# Editing a minibinder against N-acetylmuramoyl-L-alanine amidase

The target is N-acetylmuramoyl-L-alanine amidase, or possibly one domain of it.

Target sequence: MRTIKYIVLHCTATVQHAKVENIIKYWRNVLKWKSNGYHFIIESSGKVHNITPIENVANGVAGYNSASIHISYIGGIDKNGKALDNRTPEQIEAQKQLIRTLTKQFPNAEIKGHRDFPNVRKDCPSFDVKSWLKTWLK

Starting binder sequence: DDSSITEADVRAALKGLPKGHREFFMEQLENGYLPELRSLVRVLRNADPDRRMDVLGYFYFLIMNLKDAQ

Predicted starting complex, target first:
């Protein structure tokens, strides 16, 4: 098992009902990636897809991927493409459950948003992760 | 919306994209998504260079969602 330093929260930066298969097709067919961008994708319904085994590397944050587990919710933008925290209650609960599970397995991992990494000029995941964690995580 | 962006303007702009995006968007132009592709060209013209990949991704999913709704 690789050493995990980060649990990274993302949004897909898509409409909230984008299909997981179209996200995978984008990476493979358009971006020509050989690996997925995330380990977990959470639909607006709260359904969790584990699309990359945690022992494998996913391409979520350049320069940090070897030590990261990536969790993404489908959404994160409004109808005009602007950043918006539009997580459903079901997605929030799925994020909490994944975080609780992963922090038990990787107790020293730091939980961060994509935008919280150095030299990232993105709004992903469209909410303040540190502030959100304070509302529910000890 | 810039209604002065012609289909020829769209084709010229798409030719300058990375291969995967170019192929996808050229196909969608032939499939009747000219209005969406005009919007893509307009937004790309106004985007910072470091935001171009985000713009391309946004329009990919916009068009895929429209196709899935049919």
């Amino acid at each position: 098992m690789r050493t995990i330093k980060y649990i990274v929260l993302h949004c897909t930066a898509t409409v909230q009902h984008a299909k997981v298969e179209n996200i995978i097709k984008y990476w493979r067919n358009v971006l020509k990636w050989k690996s997925n961008g995330y380990h977990f994708i959470i639909e607006s319904s709260g359904k969790v897809h584990n699309i990359t085994p945690i022992e494998n590397v996913a391409n979520g944050v350049a320069g940090y991927n070897s030590a990261s587990i990536h969790i993404s919710y489908i959404g994160g933008i409004d109808k005009n493409g602007k950043a918006l925290d539009n997580r459903t209650p079901e997605q929030i609960e799925a994020q909490k459950q994944l975080i609780r599970t992963l922090t038990k397995q990787f107790p020293n991992a730091e939980i961060k948003g994509h935008r919280d990494f150095p030299n990232v000029r993105k709004d992903c995941p469209s909410f303040d992760v540190k502030s959100w964690l304070k509302t529910w995580l000890k | 919306d810039d209604s002065s962006i012609t289909e020829a303007d769209v084709r010229a702009a798409l030719k300058g994209l990375p291969k995967g995006h170019r192929e996808f968007f050229m196909e969608q132009l032939e499939n009747g998504y000219l209005p969406e592709l005009r919007s893509l060209v307009r937004v790309l013209r106004n985007a910072d260079p470091d935001r171009r990949m985000d713009v391309l991704g946004y329009f990919y999913f916009l068009i895929m969602n429209l196709k899935d709704a049919q």

Every structure and outcome here is a computed prediction, and none is a laboratory measurement.

1. With N65Q, the predicted affinity of the binder for the target rises. On binder helix 4, N65 lies against target H17 and hydrogen-bonds to it, whereas Q65 rests on target V15. Glutamine's extra methylene may let it settle against this nonpolar neighbour. This mutant becomes the current lead.

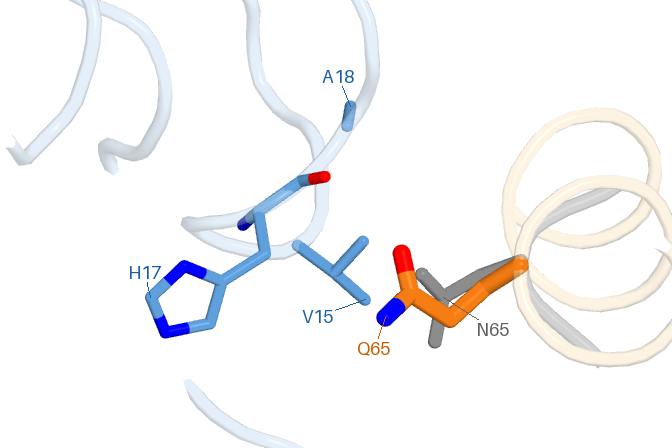
N65Q beside target V15, H17 and A18, with the old side chain gray, the new one orange and target residues blue. Each close-up shows one of several predicted models, with close polar atoms joined by dashes; the text counts only contacts that most of the models share.

2. The Y60N edit seems to hurt predicted binding badly. Y60, on binder helix 4, covers target Y26 and V30 and hydrogen-bonds to the backbone of target N22. Asparagine keeps only the Y26 contact. A small polar amide is probably a poor substitute for a ring on this hydrophobic patch, and the current lead stands.

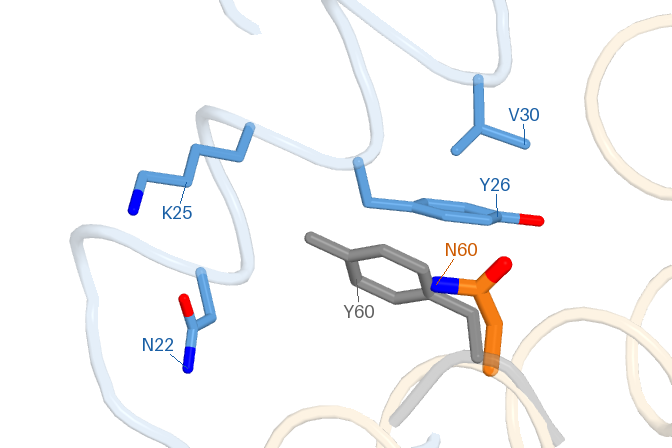
Y60N with target N22, K25, Y26 and V30.

3. What F24M+Y58F does to modelled binding, relative to the current lead, is reduce it sharply. On binder helix 4, F58 still lies against target I77, N80 and G81, but lacks the hydroxyl that bonds to the backbone of target K79. On helix 2, M24 loses F24's glancing contact with target V30. Either edit could be responsible, and neither is kept.

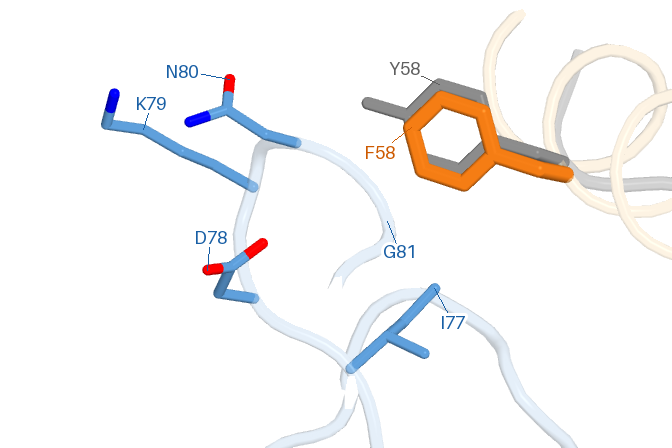
Y58F against target I77, D78, K79, N80 and G81.

4. Introduced into the current lead, D68N produces a large predicted loss in binding. Near the end of binder helix 4, D68 forms a salt bridge with target K19 and a hydrogen bond with target N22. Asparagine still touches K19 but makes neither bond. Since the shape hardly changes, the negative charge is probably what matters. D68 stays.

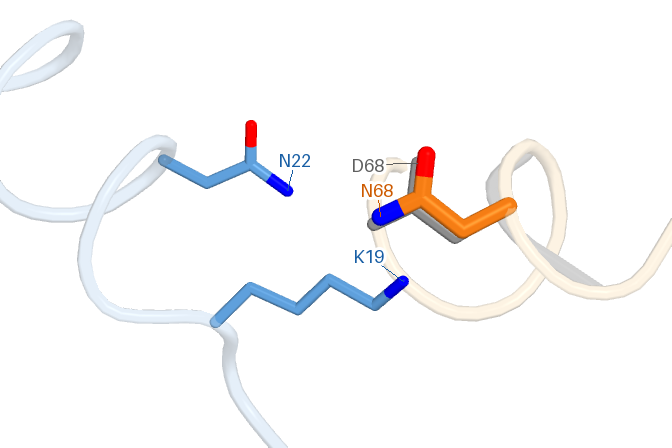
D68N with target K19 and N22.

5. The G20D mutant is predicted to bind far less tightly than the current lead. G20, on binder helix 2, only grazes target N29, V30 and K32. Aspartate gains packing against V30 and a salt bridge to K32, but binder Y58 leaves target G81 and binder Y60 loses its bond to target N22. A side chain here may disturb the overall fit, and glycine is retained.

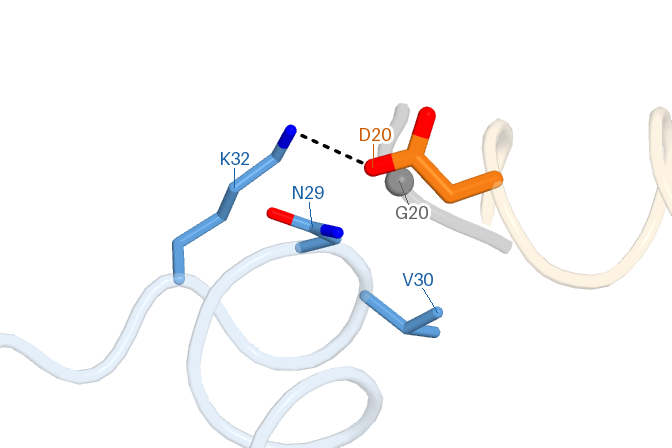
G20D beside target N29, V30 and K32.

6. With M53R+F61A+Q65V, predicted affinity falls steeply. On helix 4 of the current lead, F61 nestles among target T14, N22, I23 and Y26, Q65 meets target V15, and M53 skims target Y26 and L31. The mutant cannot be placed reliably on the target, so its contacts offer no explanation. The edits are dropped.

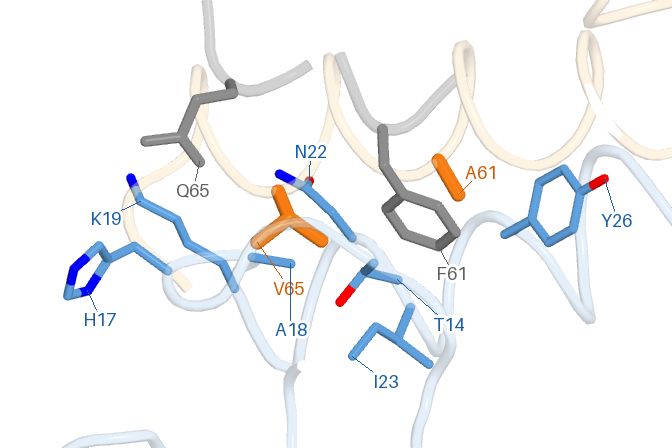
F61A+Q65V laid onto the current lead's pose, with target T14, H17, A18, K19, N22, I23 and Y26.

7. The M64L edit seems to hurt computed binding. Both side chains reach target N22 from binder helix 4, so the local contact does not explain the loss. Elsewhere some contacts appear and others vanish, including binder D68's packing against target K19. Branched leucine may seat the helix differently from flexible methionine. M64 stays.

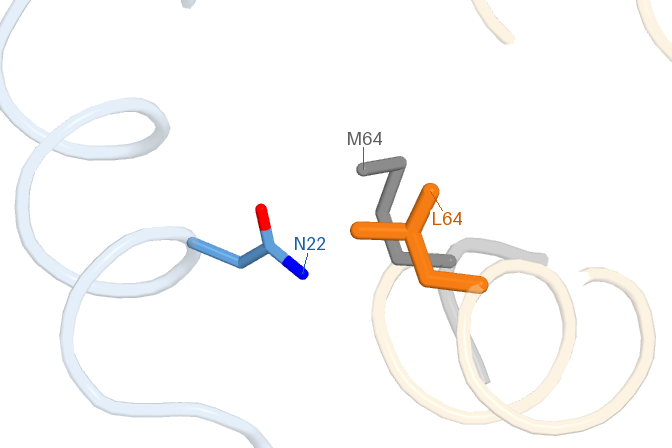
M64L next to target N22.

8. What F24M+F61L+Q65R does to predicted binding is reduce it. Binder L61 keeps the phenylalanine's partners and adds target A18, while R65 trades target V15 for packing and a backbone hydrogen bond at target H17. However, binder M24 makes no lasting contact, and binder Y58 and Y60 lose their bonds to the target backbone. The cause cannot be isolated, and the current lead is unchanged.

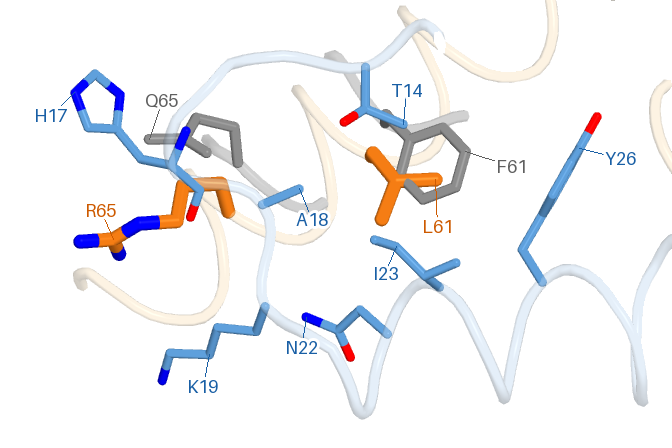
F61L+Q65R among target T14, H17, A18, K19, N22, I23 and Y26.

9. Introduced into the current lead, H21V produces a severe loss in modelled binding. H21, on binder helix 2, hydrogen-bonds to target Y26 and lies against both it and target V30. No dependable arrangement emerges for the mutant, but valine's short side chain cannot form that bond and presumably covers less of the patch. Histidine is kept.

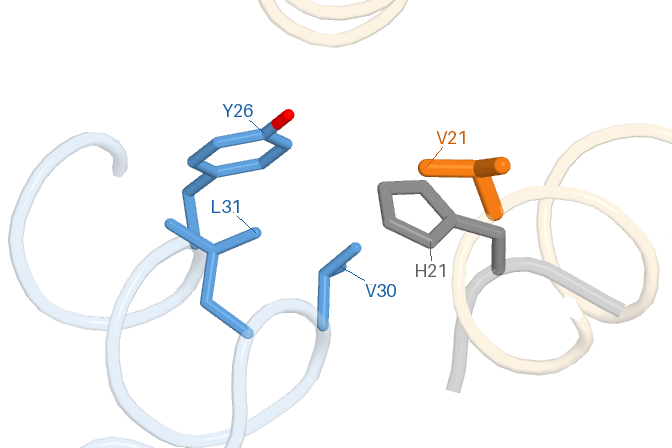
H21V with target Y26, V30 and L31.

10. The M53G+Y58H+Q65Y mutant is expected to bind much less tightly than the current lead. Binder H58 only brushes target I77, K79 and G81, in the loop that tyrosine grips. G53 remains peripheral, and Y65 touches target V15 and H17. A weaker hold on the loop is a plausible cause, though glycine may also loosen helix 4. None of the edits is adopted.

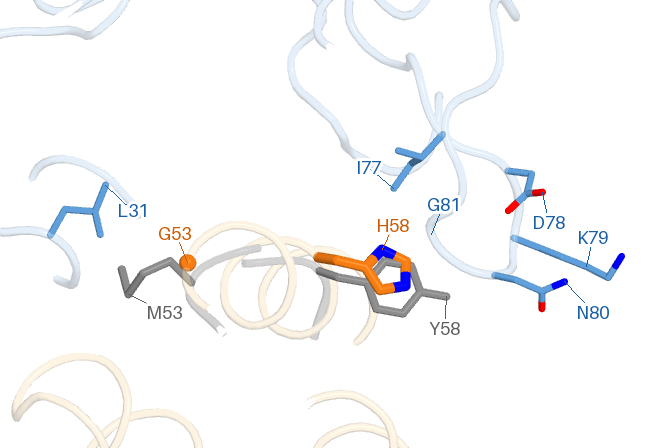
M53G+Y58H with target L31, I77, D78, K79, N80 and G81.

11. With D50S+Y60F, predicted affinity stays about where it was. Binder F60 still covers target Y26 and V30 but has no hydrogen bond to target N22. The salt bridges from binder D50 and D54 to target R121 and K122, respectively, also disappear. Set beside Y60N, this suggests that the ring matters more than the hydroxyl, and that these bridges add little. The current lead stands.

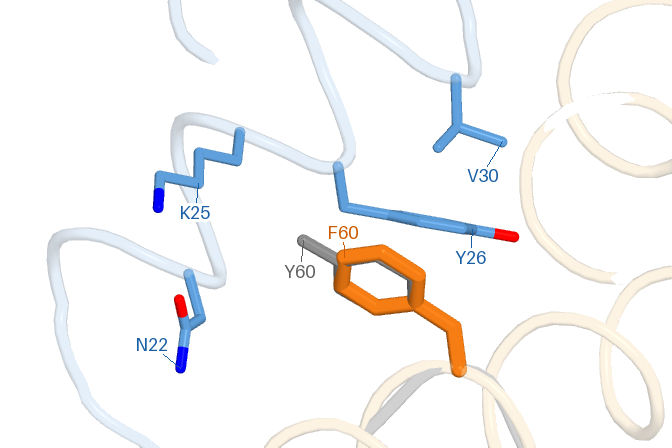
Y60F with target N22, K25, Y26 and V30.

12. The D50S+D54A+D68G combination seems to hurt predicted binding greatly. Stripping these carboxylates from binder helix 4 removes the salt bridges to target R121, K122 and K19, along with D68's bond to target N22. Mutants 4 and 11 point to D68 as the likeliest source of the loss, although D54A is never tested alone. The aspartates remain.

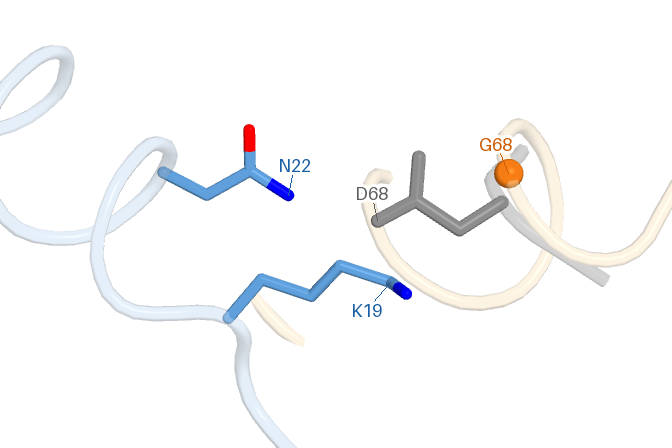
D68G beside target K19 and N22.

13. What Y60R+Q65M does to computed binding is reduce it drastically. The edits replace the binder's ring over target Y26 and V30 and its glutamine against target V15. The mutant's placement is too uncertain to read new contacts. Loss of the ring would fit the Y60N result, but Q65M may contribute, and both edits are discarded.

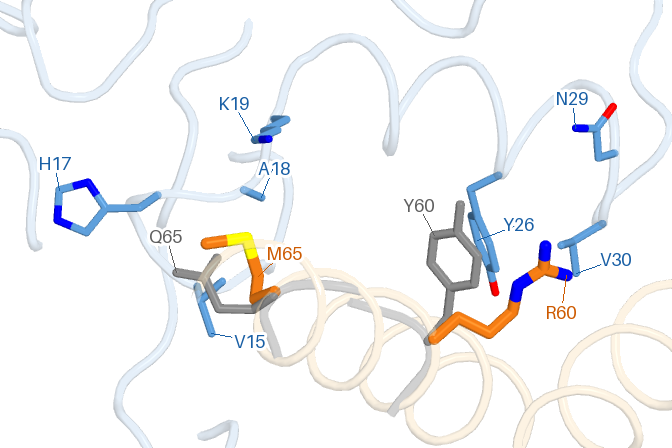
Y60R+Q65M laid onto the current lead's pose, with target V15, H17, A18, K19, Y26, N29 and V30.

14. Introduced into the current lead, F61W produces a large loss in predicted binding. Binder W61 keeps target T14, N22 and I23 as partners and gains A18, but no longer meets target Y26. The indole is perhaps too bulky to sit well in this recess, and the edit is set aside.

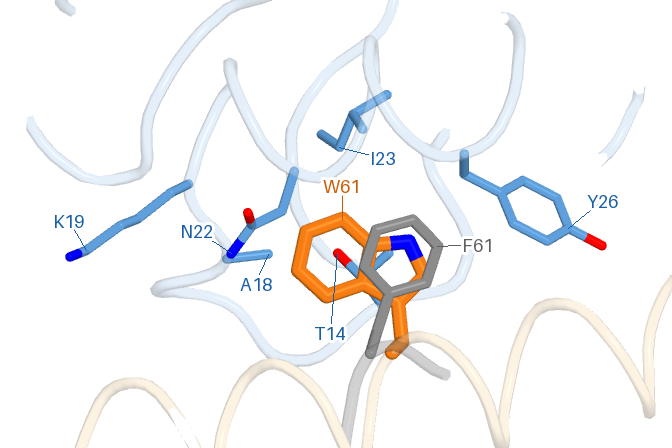
F61W among target T14, A18, K19, N22, I23 and Y26.

15. The F24A mutant is modelled as binding far more weakly than the current lead. Binder F24 only grazes target V30, and alanine has no persistent contact, so little is lost directly. Yet binder Y60 loses its bond to target N22, and binder M64 its packing there. The ring may support the binding face from within, and it is retained.

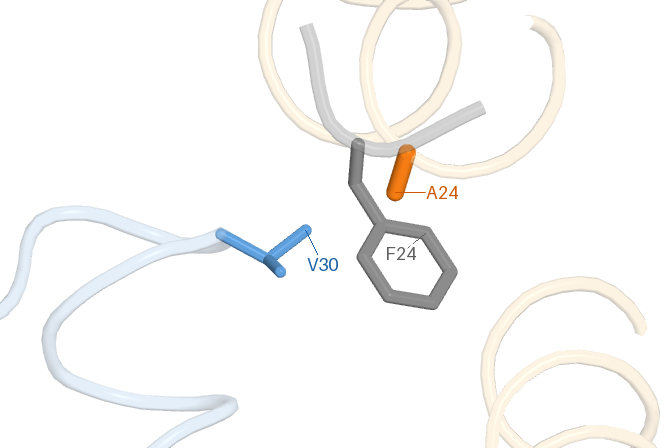
F24A near target V30.

16. With F61W+D68E, expected affinity falls markedly. Binder W61 again loses target Y26. E68 keeps the hydrogen bond to target N22 but, despite its charge, no longer pairs with target K19. Because F61W alone is so costly, the effect of the longer acid is unclear. Neither edit goes forward.

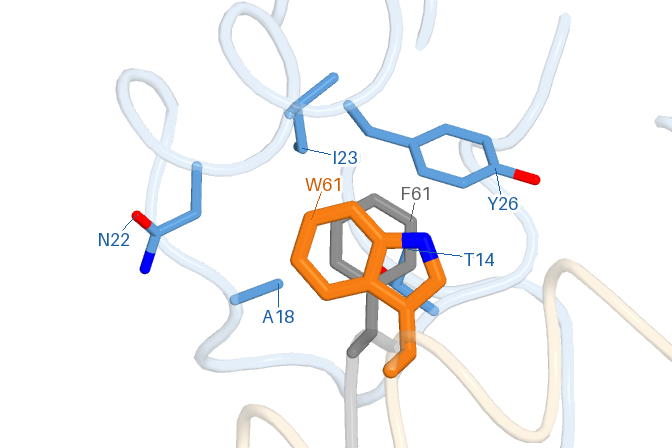
F61W with target T14, A18, N22, I23 and Y26.

17. The M53R+F61N+Q65A combination seems to help predicted binding. Binder R53 rests on target L31, which methionine only skims. N61 has a smaller footprint than phenylalanine, on target T14 and A18, and A65 gives up target V15, just brushing H17. Binder Y58 and Y60 lose their bonds to the target backbone, but R42 and V43 on helix 3 now engage target N80. Smaller side chains may let the binder reseat itself. Mutant 6 also carries M53R, so the choices at 61 and 65 evidently matter. This mutant becomes the current lead.

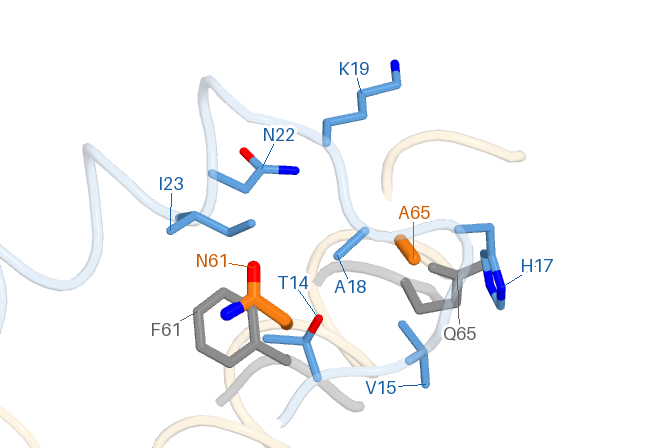
F61N+Q65A with target T14, V15, H17, A18, K19, N22 and I23.

18. What L14I+R51M does to predicted binding is improve it. On binder helix 4, R51's salt bridge to target D123 gives way to methionine packing against target K122, and binder Y60 gains target K25. Removing a positive charge near target R121 and K122 may help. Position 14, on binder helix 1, has no regular target contact either way, but could act through the fold. Both edits join the current lead.

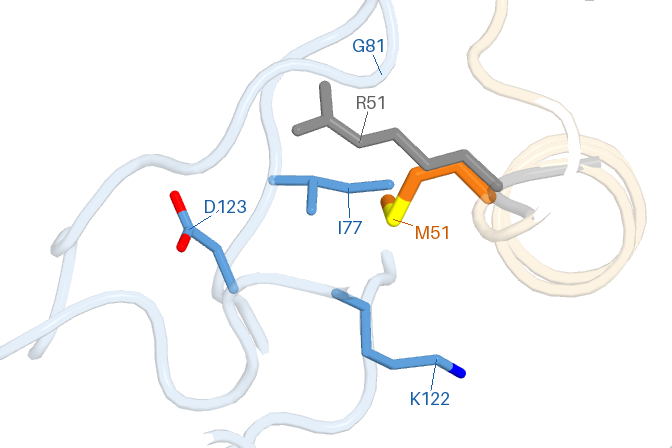
R51M beside target I77, G81, K122 and D123.

19. Introduced into the current lead, D50S+N61V produces essentially no net change in predicted binding. Binder V61 keeps target T14 and A18 and adds I23. S50 largely lets go of target R121, which pairs with binder D48 instead. Both positions appear tolerant, though opposing effects could cancel. The edits are not kept.

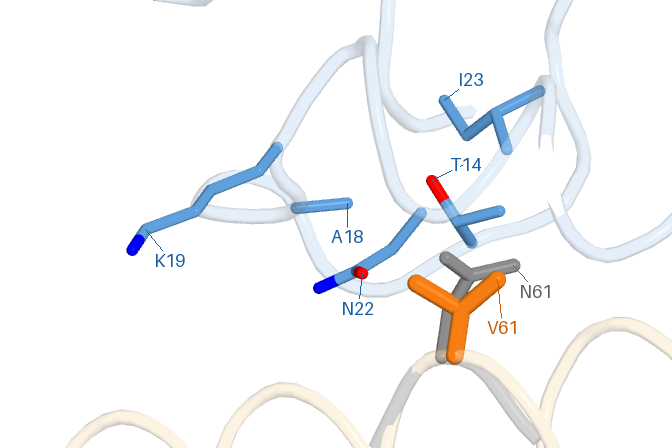
N61V among target T14, A18, K19, N22 and I23.

The best design is mutant 18, which differs from the start by L14I+R51M+M53R+F61N+N65A. It is predicted to bind far better than the starting binder, through a confidently modelled interface.

Final sequence: DDSSITEADVRAAIKGLPKGHREFFMEQLENGYLPELRSLVRVLRNADPDMRRDVLGYFYNLIMALKDAQ

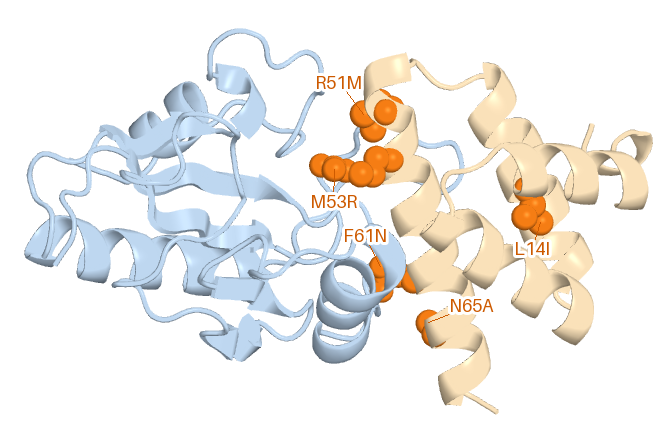
The final complex, with the target pale blue, the binder pale orange and side chains that differ from the start as orange spheres.

The predictions favor a binder that covers target Y26 and V30 with H21 and an aromatic ring at position 60, lays Y58 against the target loop around I77 and K79, and offers D68 to target K19 and N22. They also favor keeping binder G20 and F24, although these hardly touch the target. Binder R53, N61 and A65 are favored as a set, which brings helix 3 against target N80, and I14 and M51 are favored as a pair. In that setting, binder position 61 appears to accept a compact side chain, polar or not.

The edits to avoid are tryptophan at binder position 61, aspartate at 20, leucine at 64, loss of the rings at 21, 24 or 60, and loss of the charge at 68. Salt bridges deserve judging individually: the one to target K19 appears important, while those to target R121, K122 and D123 appear dispensable.